What would a binder have to do with a lone arginine set among the strands of its target, with acidic residues on one side and a proline-bearing loop on the other? That arginine is the most distinctive feature of this site on a DUF3168 domain-containing protein, whose sequence here may be one domain of it. The binder is a nanobody, and its residues are numbered straight along the chain, not by an antibody scheme.

Every structure and every binding outcome below is computed; none is a laboratory measurement, and whether any design really binds is unknown.

Target sequence: MKKTVGQGKQWIFELLNQGNIKSTINGLLYKDRRPAGSTKEDIVINSLPMTNDFLQDGVFNVNCYVPMLSIKENGITQNVPNAPREEAITQAVYPLLENIFRPQFNLTVVNHSTFEEVEEKATYVNFRINLKAYNN
Starting binder sequence: EVKLVESGGGLVQPGGSLRLSCAASGSIFRLANMGWYRQTPGKQRDLVADIMRDGFALYGDSVKGRFTISRDNTKNTVYLQMNSLKPEDTAVYYCYGQKAFGGDYWGQGTQVTVSS

This is the structural model for those sequences.
């Protein structure tokens, strides 16, 4: 059976869902995009482009959104990262994705970093995933 | 409008080197992971290299050790240094950008030909 990018996203989705990540975050799991204007701790799964009909070796992203904190100092409002929530979500998500070995695929986290998304008043913790699918 | 413009392609002999550049317009560059794909006639586009916003890089197996991707955020430009070129590296090379939220963006491509 051919393995597709869509199947790779579904496998990652199921790993997170089975790990009960929804008990940790106040948002939802999405493939490809979250609702425009969301202010919640959403997790979004996407991939680098694949132009083949089947997946053998793919690169995926798990982006864990964390709303920034709005603070006022001396009459000035600023948005700052919520580092404690970033760390809490990282600690909850990382074990669900690290070193996954299954008959149909293996999955490894090859990098994780935190980035600002200032236009959305959020940061996101990115997990960069290498997924190898078997049974061509 | 987001625009990715490649340059630096051309004809080179086996064993030679080329440096590709991709200039990005607007704010896409700072918010995006950037990369290079290549395509030969009759085949699908293959990942050559990807570089994240913070500089973490991944390479396709066939180019590891020969190609280096880098980015210069002050010039909104991503580079592909291609060393030890082989005839099998002949392809159209496409610059690529992906935002965490939003879309995928492609350049129009630049031809690299490795031939005697």
């Amino acid at each position: 059976m051919k393995k597709t990018v869509g199947q790779g996203k579904q496998w990652i989705f199921e790993l997170l869902n089975q790990g009960n990540i929804k008990s940790t975050i106040n948002g939802l799991l999405y493939k490809d995009r979250r609702p425009a204007g969301s202010t919640k701790e959403d997790i979004v799964i996407n991939s680098l482009p694949m132009t083949n009909d089947f997946l053998q070796d793919g690169v995926f992203n798990v982006n864990c959104y964390v709303p920034m904190l709005s603070i006022k100092e001396n009459g000035i409002t600023q948005n700052v990262p919520n580092a404690p929530r970033e760390e809490a979500i990282t600690q909850a998500v990382y074990p669900l994705l690290e070193n996954i070995f299954r008959p149909q695929f293996n999955l490894t986290v090859v990098n994780h970093s935190t980035f600002e998304e200032v236009e959305e008043k959020a940061t996101y913790v990115n997990f960069r995933i290498n997924l190898k699918a078997y049974n061509n | 409008e987001v625009k990715l413009v490649e340059s630096g392609g051309g004809l080179v002999q086996p064993g030679g080197s080329l440096r590709l550049s991709c200039a990005a317009s607007g704010s896409i560059f700072r918010l995006a992971n950037m990369g290079w794909y290549r395509q030969t006639p009759g085949k699908q586009r293959d990942l050559v290299a990807d570089i994240m916003r913070d500089g973490f890089a991944l390479y396709g197996d066939s180019v590891k050790g020969r190609f280096t991707i880098s980015r210069d955020n002050t010039k909104n430009t991503v580079y592909l240094q291609m060393n030890s070129l082989k005839p099998e590296d002949t392809a159209v090379y496409y610059c690529y950008g992906q935002k965490a939220f939003g879309g995928d963006y492609w350049g129009q491509g630049t031809q690299v030909t490795v031939s005697s």

At the start, the binder's Asp50 pairs with that arginine, Arg128. Its Arg53 reaches the target's Glu116, Glu117 and Tyr124, while Tyr96 rests on Pro49 in the loop.

## Design 1: Asp54, Leu58 and Lys99

Would you expect aspartate 54 to asparagine and leucine 58 to threonine, both in CDR2, with lysine 99 to arginine in CDR3, to help this binder engage the target?

Prediction: Yes, together they should help, and all three changes are carried forward. Asn54 keeps Asp54's contacts, a hydrogen bond to the target's Ser113 and packing on Phe115. Leu58 lies against Val59, Val110 and Arg128; Thr58 gives that up for a hydrogen bond to Arg128. Arg99 forms salt bridges with Glu117 and Glu119, where Lys99 only grazes Asn46. The added charge pairing may contribute, but the three changes are not separated.

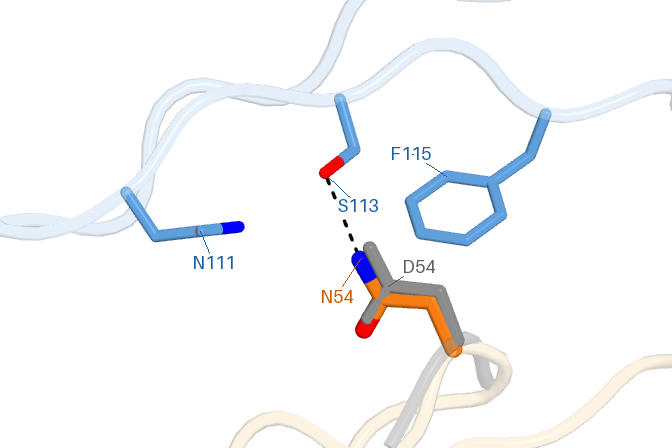
Aspartate 54 to asparagine near the target's Asn111, Ser113 and Phe115, with the old side chain gray, the new one orange and the target's residues blue. Throughout, dashed lines are the polar contacts of just the one model drawn; the description keeps to bonds found in a majority of the models.

## Design 2: Arg53 and Phe56

Would arginine 53 to tyrosine and phenylalanine 56 to isoleucine, both in CDR2, likely compromise the hold of the binder on the target?

Prediction: Yes, severely, so the best design so far stays as it is. Arg53 packs on the target's Phe115, bonds to the backbone of Glu116 and to Tyr124, and pairs with Glu117. Tyr53 keeps only the Phe115 contact. Ile56 holds Asn111 but loses Val110. Tyrosine has no positive charge to offer Glu117, which probably matters here, though the second change may share the blame.

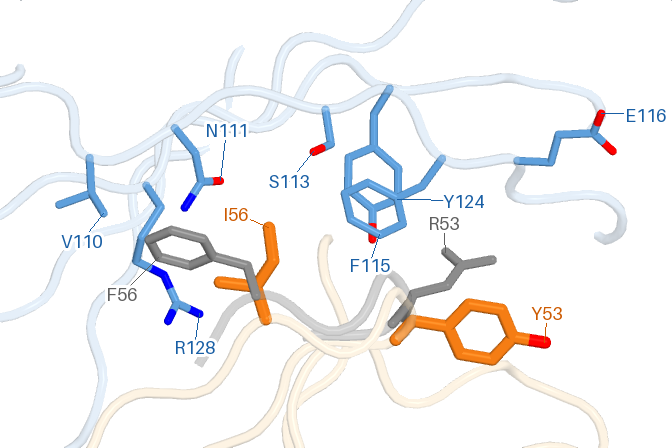
Arginine 53 to tyrosine and phenylalanine 56 to isoleucine, near the target's Phe115, Glu116, Tyr124 and Arg128.

## Design 3: Met52, Ala57 and Gln98

I would appreciate it if you could let me know whether the substitution of methionine 52 to leucine, alanine 57 to serine and glutamine 98 to lysine tends to improve or spoil binding to the target.

Prediction: It tends to spoil it, and none of the changes is kept. In CDR2, Met52 spans the target's Phe115, Asn126 and Arg128, while Leu52 touches only Phe115. Position 57 has no steady contact either way. In CDR3, Lys98 swaps a hydrogen bond to the backbone of Ser47 for packing on Asn46. The smaller contact at position 52 is a plausible cause, but not an isolated one.

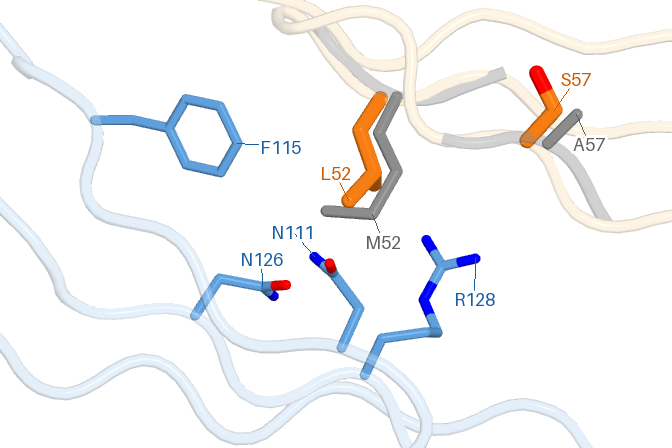
Methionine 52 to leucine and alanine 57 to serine, near the target's Asn111, Phe115, Asn126 and Arg128.

## Design 4: Arg53 and Arg99

Would you expect arginine 53 to leucine in CDR2, with arginine 99 to glycine in CDR3, to help this binder engage the target?

Prediction: No, the pair should hinder engagement, and the best design so far is unchanged. Leu53 still packs on the target's Phe115 but drops the links to Glu116, Glu117 and Tyr124. Gly99 gives up the salt bridges with Glu117 and Glu119. Removing two positive charges beside acidic residues probably costs binding; which loss weighs more is unclear.

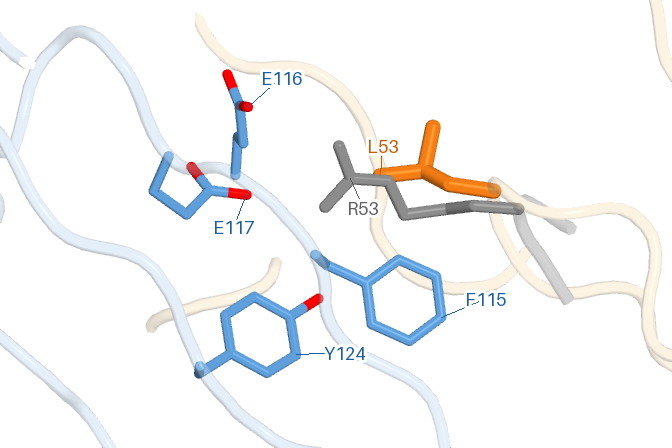
Arginine 53 to leucine, near the target's Phe115, Glu116, Glu117 and Tyr124.

## Design 5: Asn33, Phe56 and Asp104

Would asparagine 33 to aspartate in CDR1, phenylalanine 56 to methionine in CDR2 and aspartate 104 to asparagine in CDR3 likely compromise the hold of the binder on the target?

Prediction: Yes, likely compromising it, so these changes are dropped. Asp33 does gain a salt bridge with the target's Arg128, which Asn33 merely brushes. Met56 trades Val110 for Arg128 while keeping Asn111, and position 104 stays at the edge of Pro49. Asp50 already pairs with Arg128, so a second acid may add little.

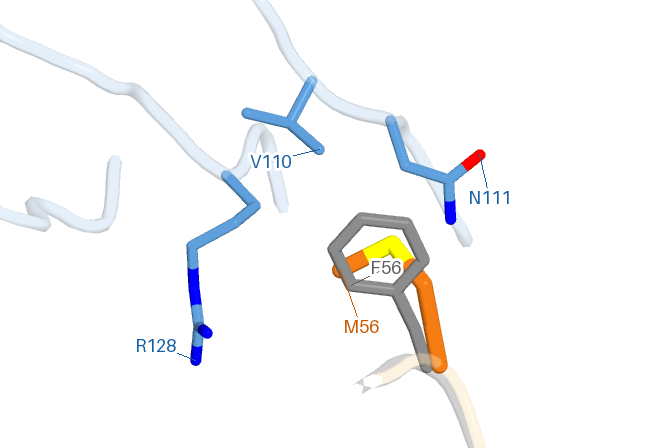
Phenylalanine 56 to methionine, near the target's Val110, Asn111 and Arg128.

## Design 6: Met52 and Asn54

I would appreciate it if you could let me know whether the substitution of methionine 52 to leucine and asparagine 54 to aspartate, both in CDR2, tends to improve or spoil binding to the target.

Prediction: It tends to spoil it, and the best design so far stands. Leu52 keeps the target's Arg128 but loses Phe115 and Asn126. Asp54 has the same contacts as Asn54, with Ser113 and Phe115, so the contacts point towards position 52 without proving it.

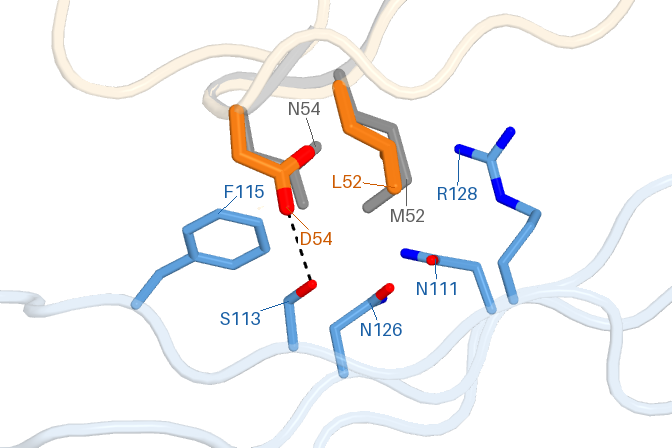
Methionine 52 to leucine and asparagine 54 to aspartate, near the target's Ser113, Phe115, Asn126 and Arg128.

## Design 7: Met52 and Thr58

Would you expect methionine 52 to leucine and threonine 58 to valine, both in CDR2, to help this binder engage the target?

Prediction: No, the two should hinder engagement badly, and neither is kept. Leu52 retains the target's Phe115 and Arg128 but not Asn126. Thr58 hydrogen-bonds to Arg128; Val58 only skims Arg128 and Val59. Valine's side chain cannot hydrogen-bond, a likely part of the cost.

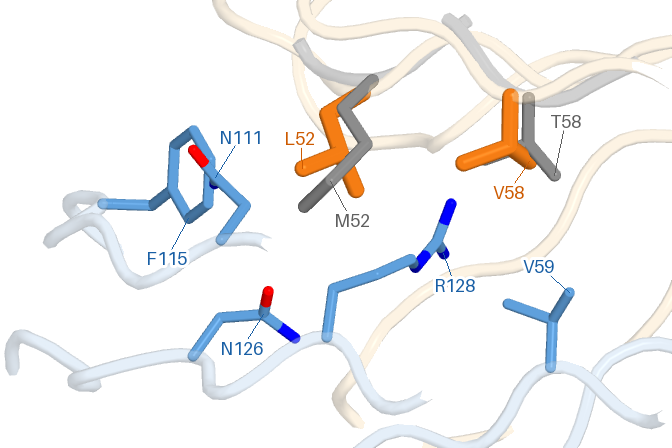
Methionine 52 to leucine and threonine 58 to valine, near the target's Val59, Phe115, Asn126 and Arg128.

## Design 8: Leu31, Asn54 and Thr58

Would leucine 31 to tyrosine in CDR1, with asparagine 54 and threonine 58 both to tryptophan in CDR2, likely compromise the hold of the binder on the target?

Prediction: Yes, by a wide margin, so the design is set aside. Asn54 and Thr58 hydrogen-bond to the target's Ser113 and Arg128, and Leu31 lies loosely near Glu117 and Glu119. The model cannot place the new side chains reliably, so their contacts explain nothing. Tryptophan's bulk may simply not suit places held by small polar residues.

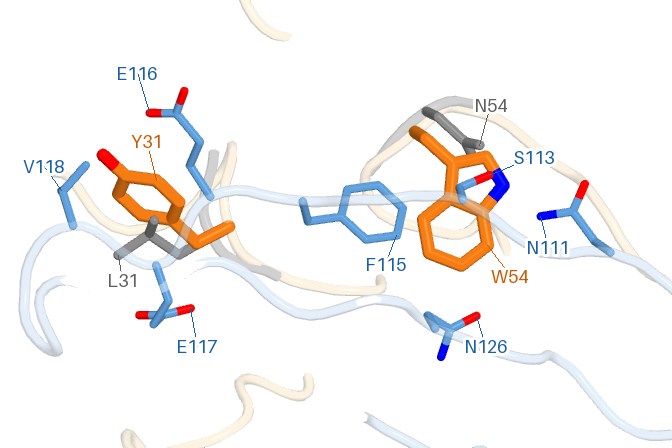
Asparagine 54 to tryptophan and leucine 31 to tyrosine, laid onto the earlier design's pose near the target's Ser113, Phe115, Glu116 and Glu117.

## Design 9: Arg53, Gln98 and Arg99

I would appreciate it if you could let me know whether the substitution of arginine 53 to serine in CDR2, with glutamine 98 to glutamate and arginine 99 to lysine in CDR3, tends to improve or spoil binding to the target.

Prediction: It tends to spoil it heavily, and nothing is carried forward. Ser53 loses the links to Glu116, Glu117 and Tyr124 and scarcely meets Phe115. Glu98 exchanges the backbone of Ser47 for a hydrogen bond to Asn46. Lys99, though still positive, has no steady contact. The design loses positive charge and gains negative charge near an acidic patch, a likely handicap.

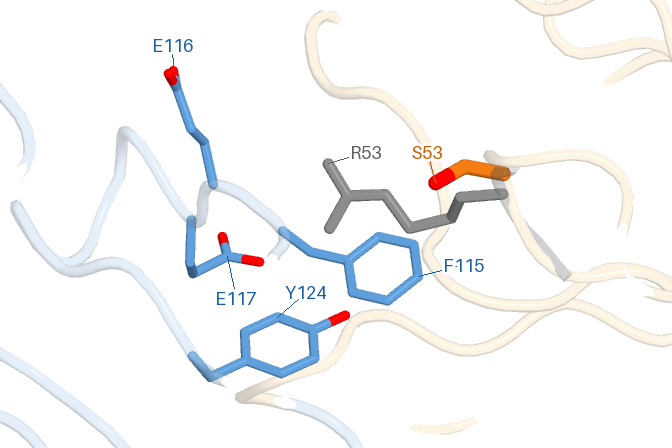
Arginine 53 to serine, near the target's Phe115, Glu116, Glu117 and Tyr124.

## Design 10: Asn33 and Arg53

Would you expect asparagine 33 to valine in CDR1, with arginine 53 to leucine in CDR2, to help this binder engage the target?

Prediction: Yes, the pair should help, and both changes join the best design so far. Val33 packs on the target's Leu48, where Asn33 only brushes Arg128. Leu53 keeps Phe115 but gives up Glu116, Glu117 and Tyr124. Elsewhere, Tyr96 gains Leu48 and Phe56 gains Arg128. A nonpolar residue facing Leu48 may offset what Leu53 loses, but the pair is not tested apart.

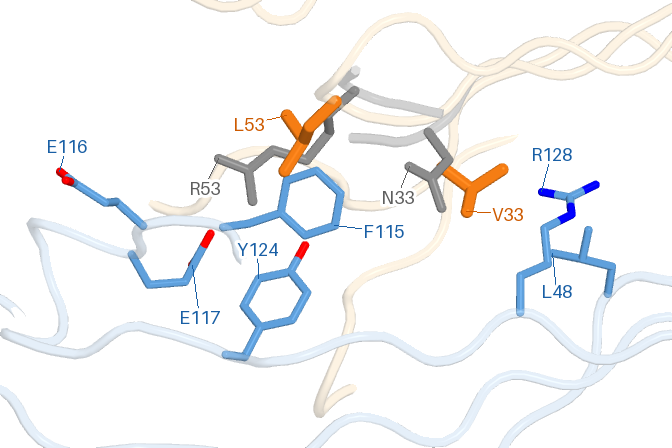
Arginine 53 to leucine and asparagine 33 to valine, near the target's Leu48, Phe115, Glu117 and Arg128.

## Design 11: Arg30, Phe56 and Tyr96

Would arginine 30 to tyrosine in CDR1, phenylalanine 56 to glycine in CDR2 and tyrosine 96 to serine in CDR3 likely compromise the hold of the binder on the target?

Prediction: Yes, very heavily, so the best design so far remains. Phe56 packs on the target's Asn111 and Arg128, Tyr96 on Leu48 and Pro49, and Arg30 sits lightly by Glu117. None of the replacements is placed dependably. Losing two aromatic side chains at once probably strips away much of the packing.

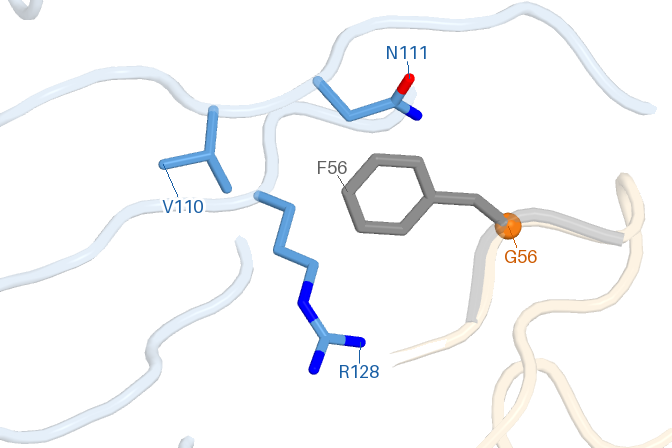
Phenylalanine 56 to glycine, laid onto the earlier design's pose near the target's Val110, Asn111 and Arg128.

## Design 12: Phe29, Asp50 and Tyr96

I would appreciate it if you could let me know whether the substitution of phenylalanine 29 to serine, aspartate 50 to asparagine and tyrosine 96 to methionine tends to improve or spoil binding to the target.

Prediction: It tends to spoil it greatly, and all three changes are discarded. Ser29 in CDR1 loses its packing on the target's Glu120. Asn50 in CDR2 loses the salt bridge with Arg128, and Met96 in CDR3 keeps Pro49 but not Leu48. Asparagine carries no charge to pair with Arg128, a probable but unisolated cause.

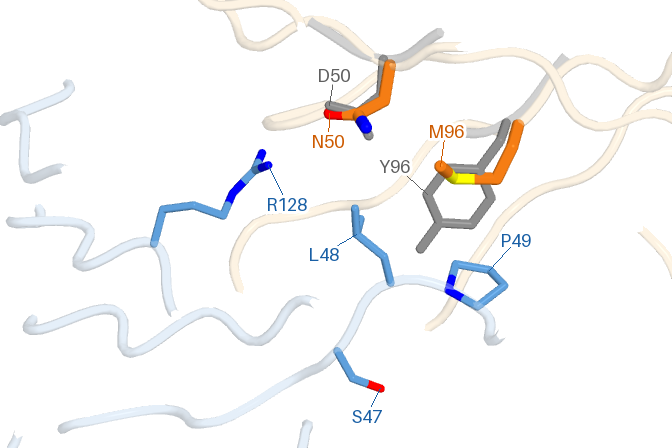
Tyrosine 96 to methionine and aspartate 50 to asparagine, near the target's Ser47, Leu48, Pro49 and Arg128.

## Design 13: Ile28 and Tyr96

Would you expect isoleucine 28 to valine in CDR1, with tyrosine 96 to serine in CDR3, to help this binder engage the target?

Prediction: No, the two should hinder engagement strongly, and neither is kept. Ile28 only skirts the target's Glu119, while Tyr96 packs on Leu48 and Pro49. The new side chains have no trustworthy placement. Valine resembles isoleucine, so the loss of tyrosine's aromatic ring is the likelier culprit.

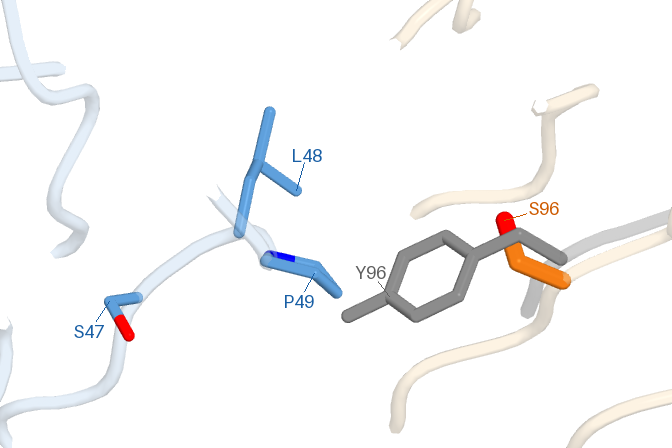
Tyrosine 96 to serine, near the target's Ser47, Leu48 and Pro49.

## Design 14: Phe29 and Gly102

Would phenylalanine 29 to arginine in CDR1, with glycine 102 to aspartate in CDR3, likely compromise the hold of the binder on the target?

Prediction: Yes, to a large degree, so the best design so far holds its place. Arg29 replaces packing on the target's Glu120 with a salt bridge to it. Asp102 stays near Asp32 but leaves Arg33. Meanwhile Phe101 loses its backbone pairing with, and packing on, Arg34, and Ala100 loses Asn63. Those CDR3 losses may outweigh the new charge pair.

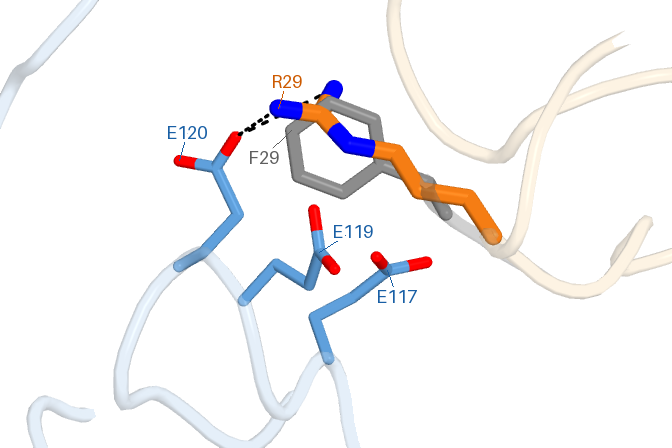
Phenylalanine 29 to arginine, near the target's Glu117, Glu119 and Glu120.

## Design 15: Leu53 and Gln98

I would appreciate it if you could let me know whether the substitution of leucine 53 to arginine in CDR2, with glutamine 98 to isoleucine in CDR3, tends to improve or spoil binding to the target.

Prediction: It tends to improve it, and both changes are carried forward. Arg53 packs on the target's Phe115 as Leu53 does, and adds a bond to the backbone of Glu116 and a salt bridge with Glu117. Ile98 gives up hydrogen bonds to Ser47 and Asn61 and packs on Asn46. Restored charge pairing probably helps; Ile98's share is unknown.

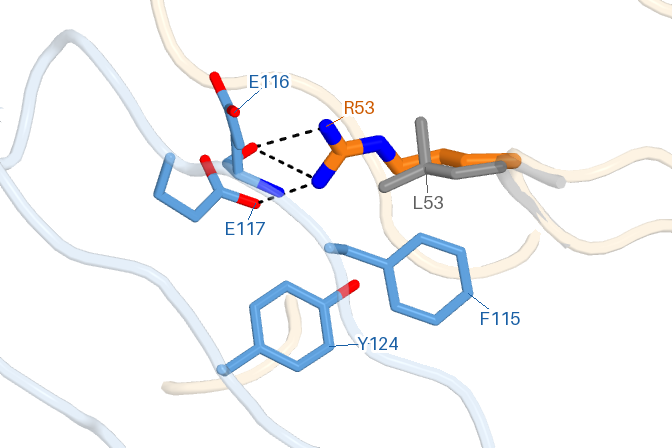
Leucine 53 to arginine, near the target's Phe115, Glu116, Glu117 and Tyr124.

## Design 16: Met52, Asn54 and Ile98

Would you expect methionine 52 to leucine and asparagine 54 to aspartate in CDR2, with isoleucine 98 to glutamine in CDR3, to help this binder engage the target?

Prediction: No, they should hinder engagement, and the best design so far is unaltered. Leu52 swaps the target's Phe115 for Arg128, while Asp54 again matches Asn54's contacts. Gln98 regains hydrogen bonds to Ser47 and Asn61, yet Arg99's backbone loses its bond to Asn46. The contacts do not settle which change is to blame.

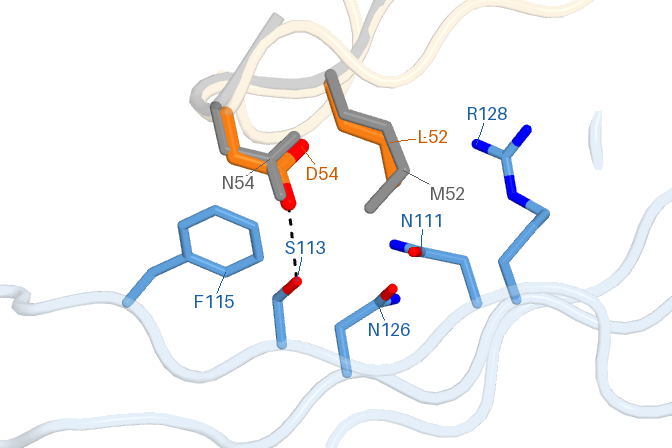
Asparagine 54 to aspartate and methionine 52 to leucine, near the target's Ser113, Phe115, Asn126 and Arg128.

## Design 17: Phe29, Arg30 and Arg99

Would phenylalanine 29 to lysine and arginine 30 to tyrosine in CDR1, with arginine 99 to serine in CDR3, likely compromise the hold of the binder on the target?

Prediction: Yes, profoundly, so all three changes are dropped. Phe29 packs on the target's Glu120, Arg30 lies near Glu117, and Arg99's backbone bonds to Asn46. The replacements have no dependable placement, so the contacts cannot explain the drop.

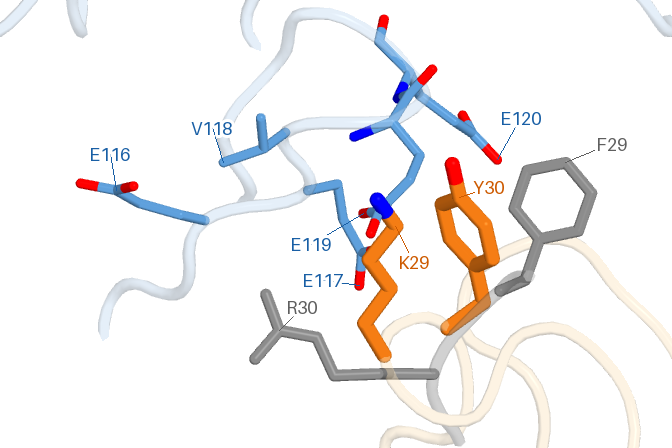
Phenylalanine 29 to lysine and arginine 30 to tyrosine, laid onto the earlier design's pose near the target's Glu116, Glu117, Glu119 and Glu120.

## Design 18: Arg30, Ala100 and Gly103

I would appreciate it if you could let me know whether the substitution of arginine 30 to leucine in CDR1, with alanine 100 to proline and glycine 103 to tyrosine in CDR3, tends to improve or spoil binding to the target.

Prediction: It tends to spoil it, and none of it is kept. Leu30 has no steady contact. Pro100 keeps its backbone bonds to the target's Asn46 and Asn63 but loses packing on Asn63. Tyr103 gains Arg33, yet Phe101 loses its backbone pairing with Arg34. That disturbance in CDR3 may outweigh the gain.

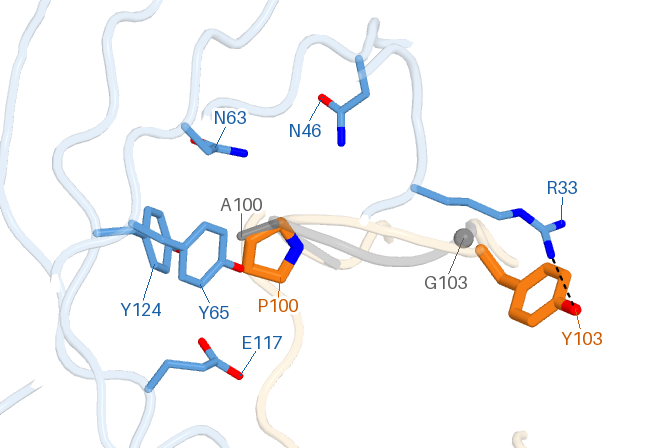
Alanine 100 to proline and glycine 103 to tyrosine, near the target's Arg33, Asn46, Asn63 and Tyr124.

## The best design overall

Which design leads? The fifteenth, predicted to be far better than the start. It differs there by Val33, Asn54, Thr58, Ile98 and Arg99, with Arg53 back in place.

Final binder sequence: EVKLVESGGGLVQPGGSLRLSCAASGSIFRLAVMGWYRQTPGKQRDLVADIMRNGFATYGDSVKGRFTISRDNTKNTVYLQMNSLKPEDTAVYYCYGIRAFGGDYWGQGTQVTVSS

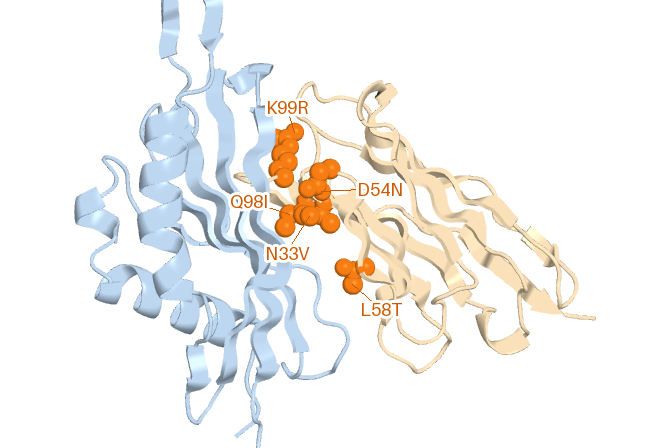
The whole final complex, with the target pale blue, the binder pale orange and the side chains that differ from the start shown as orange spheres.

## What does this target want from a binder?

The predictions favor an acid at position 50 for the target's Arg128, with a small hydrogen-bonding residue, threonine, at 58. Valine and tryptophan at 58 both appear in much weaker designs, though never alone. At 53, arginine suits Glu116 and Glu117; leucine is tolerated alongside Val33, while tyrosine and serine fall in poor company.

Aromatic side chains look valuable at 29, 56 and 96, where every replacement tried belongs to a weaker design. At 52, methionine is favored over leucine, which accompanies a loss all four times. Asparagine at 54 seems preferable to aspartate, though their contacts match, and tryptophan there looks too large.

Nonpolar residues at 33 and 98 appear in the leading design, facing Leu48 and Asn46. Arginine at 99 is the safest choice seen, since glycine, lysine and serine all come with losses. In CDR3, it seems wise to leave Ala100, Gly102 and Gly103 alone, because Phe101 beside them makes the broadest contact with the target.

What should a designer avoid? Chiefly, trusting a new salt bridge by itself: Asp33 and Arg29 each gain one, yet their designs are predicted to be weaker. Most changes are tried together, so these remain leanings, not rules.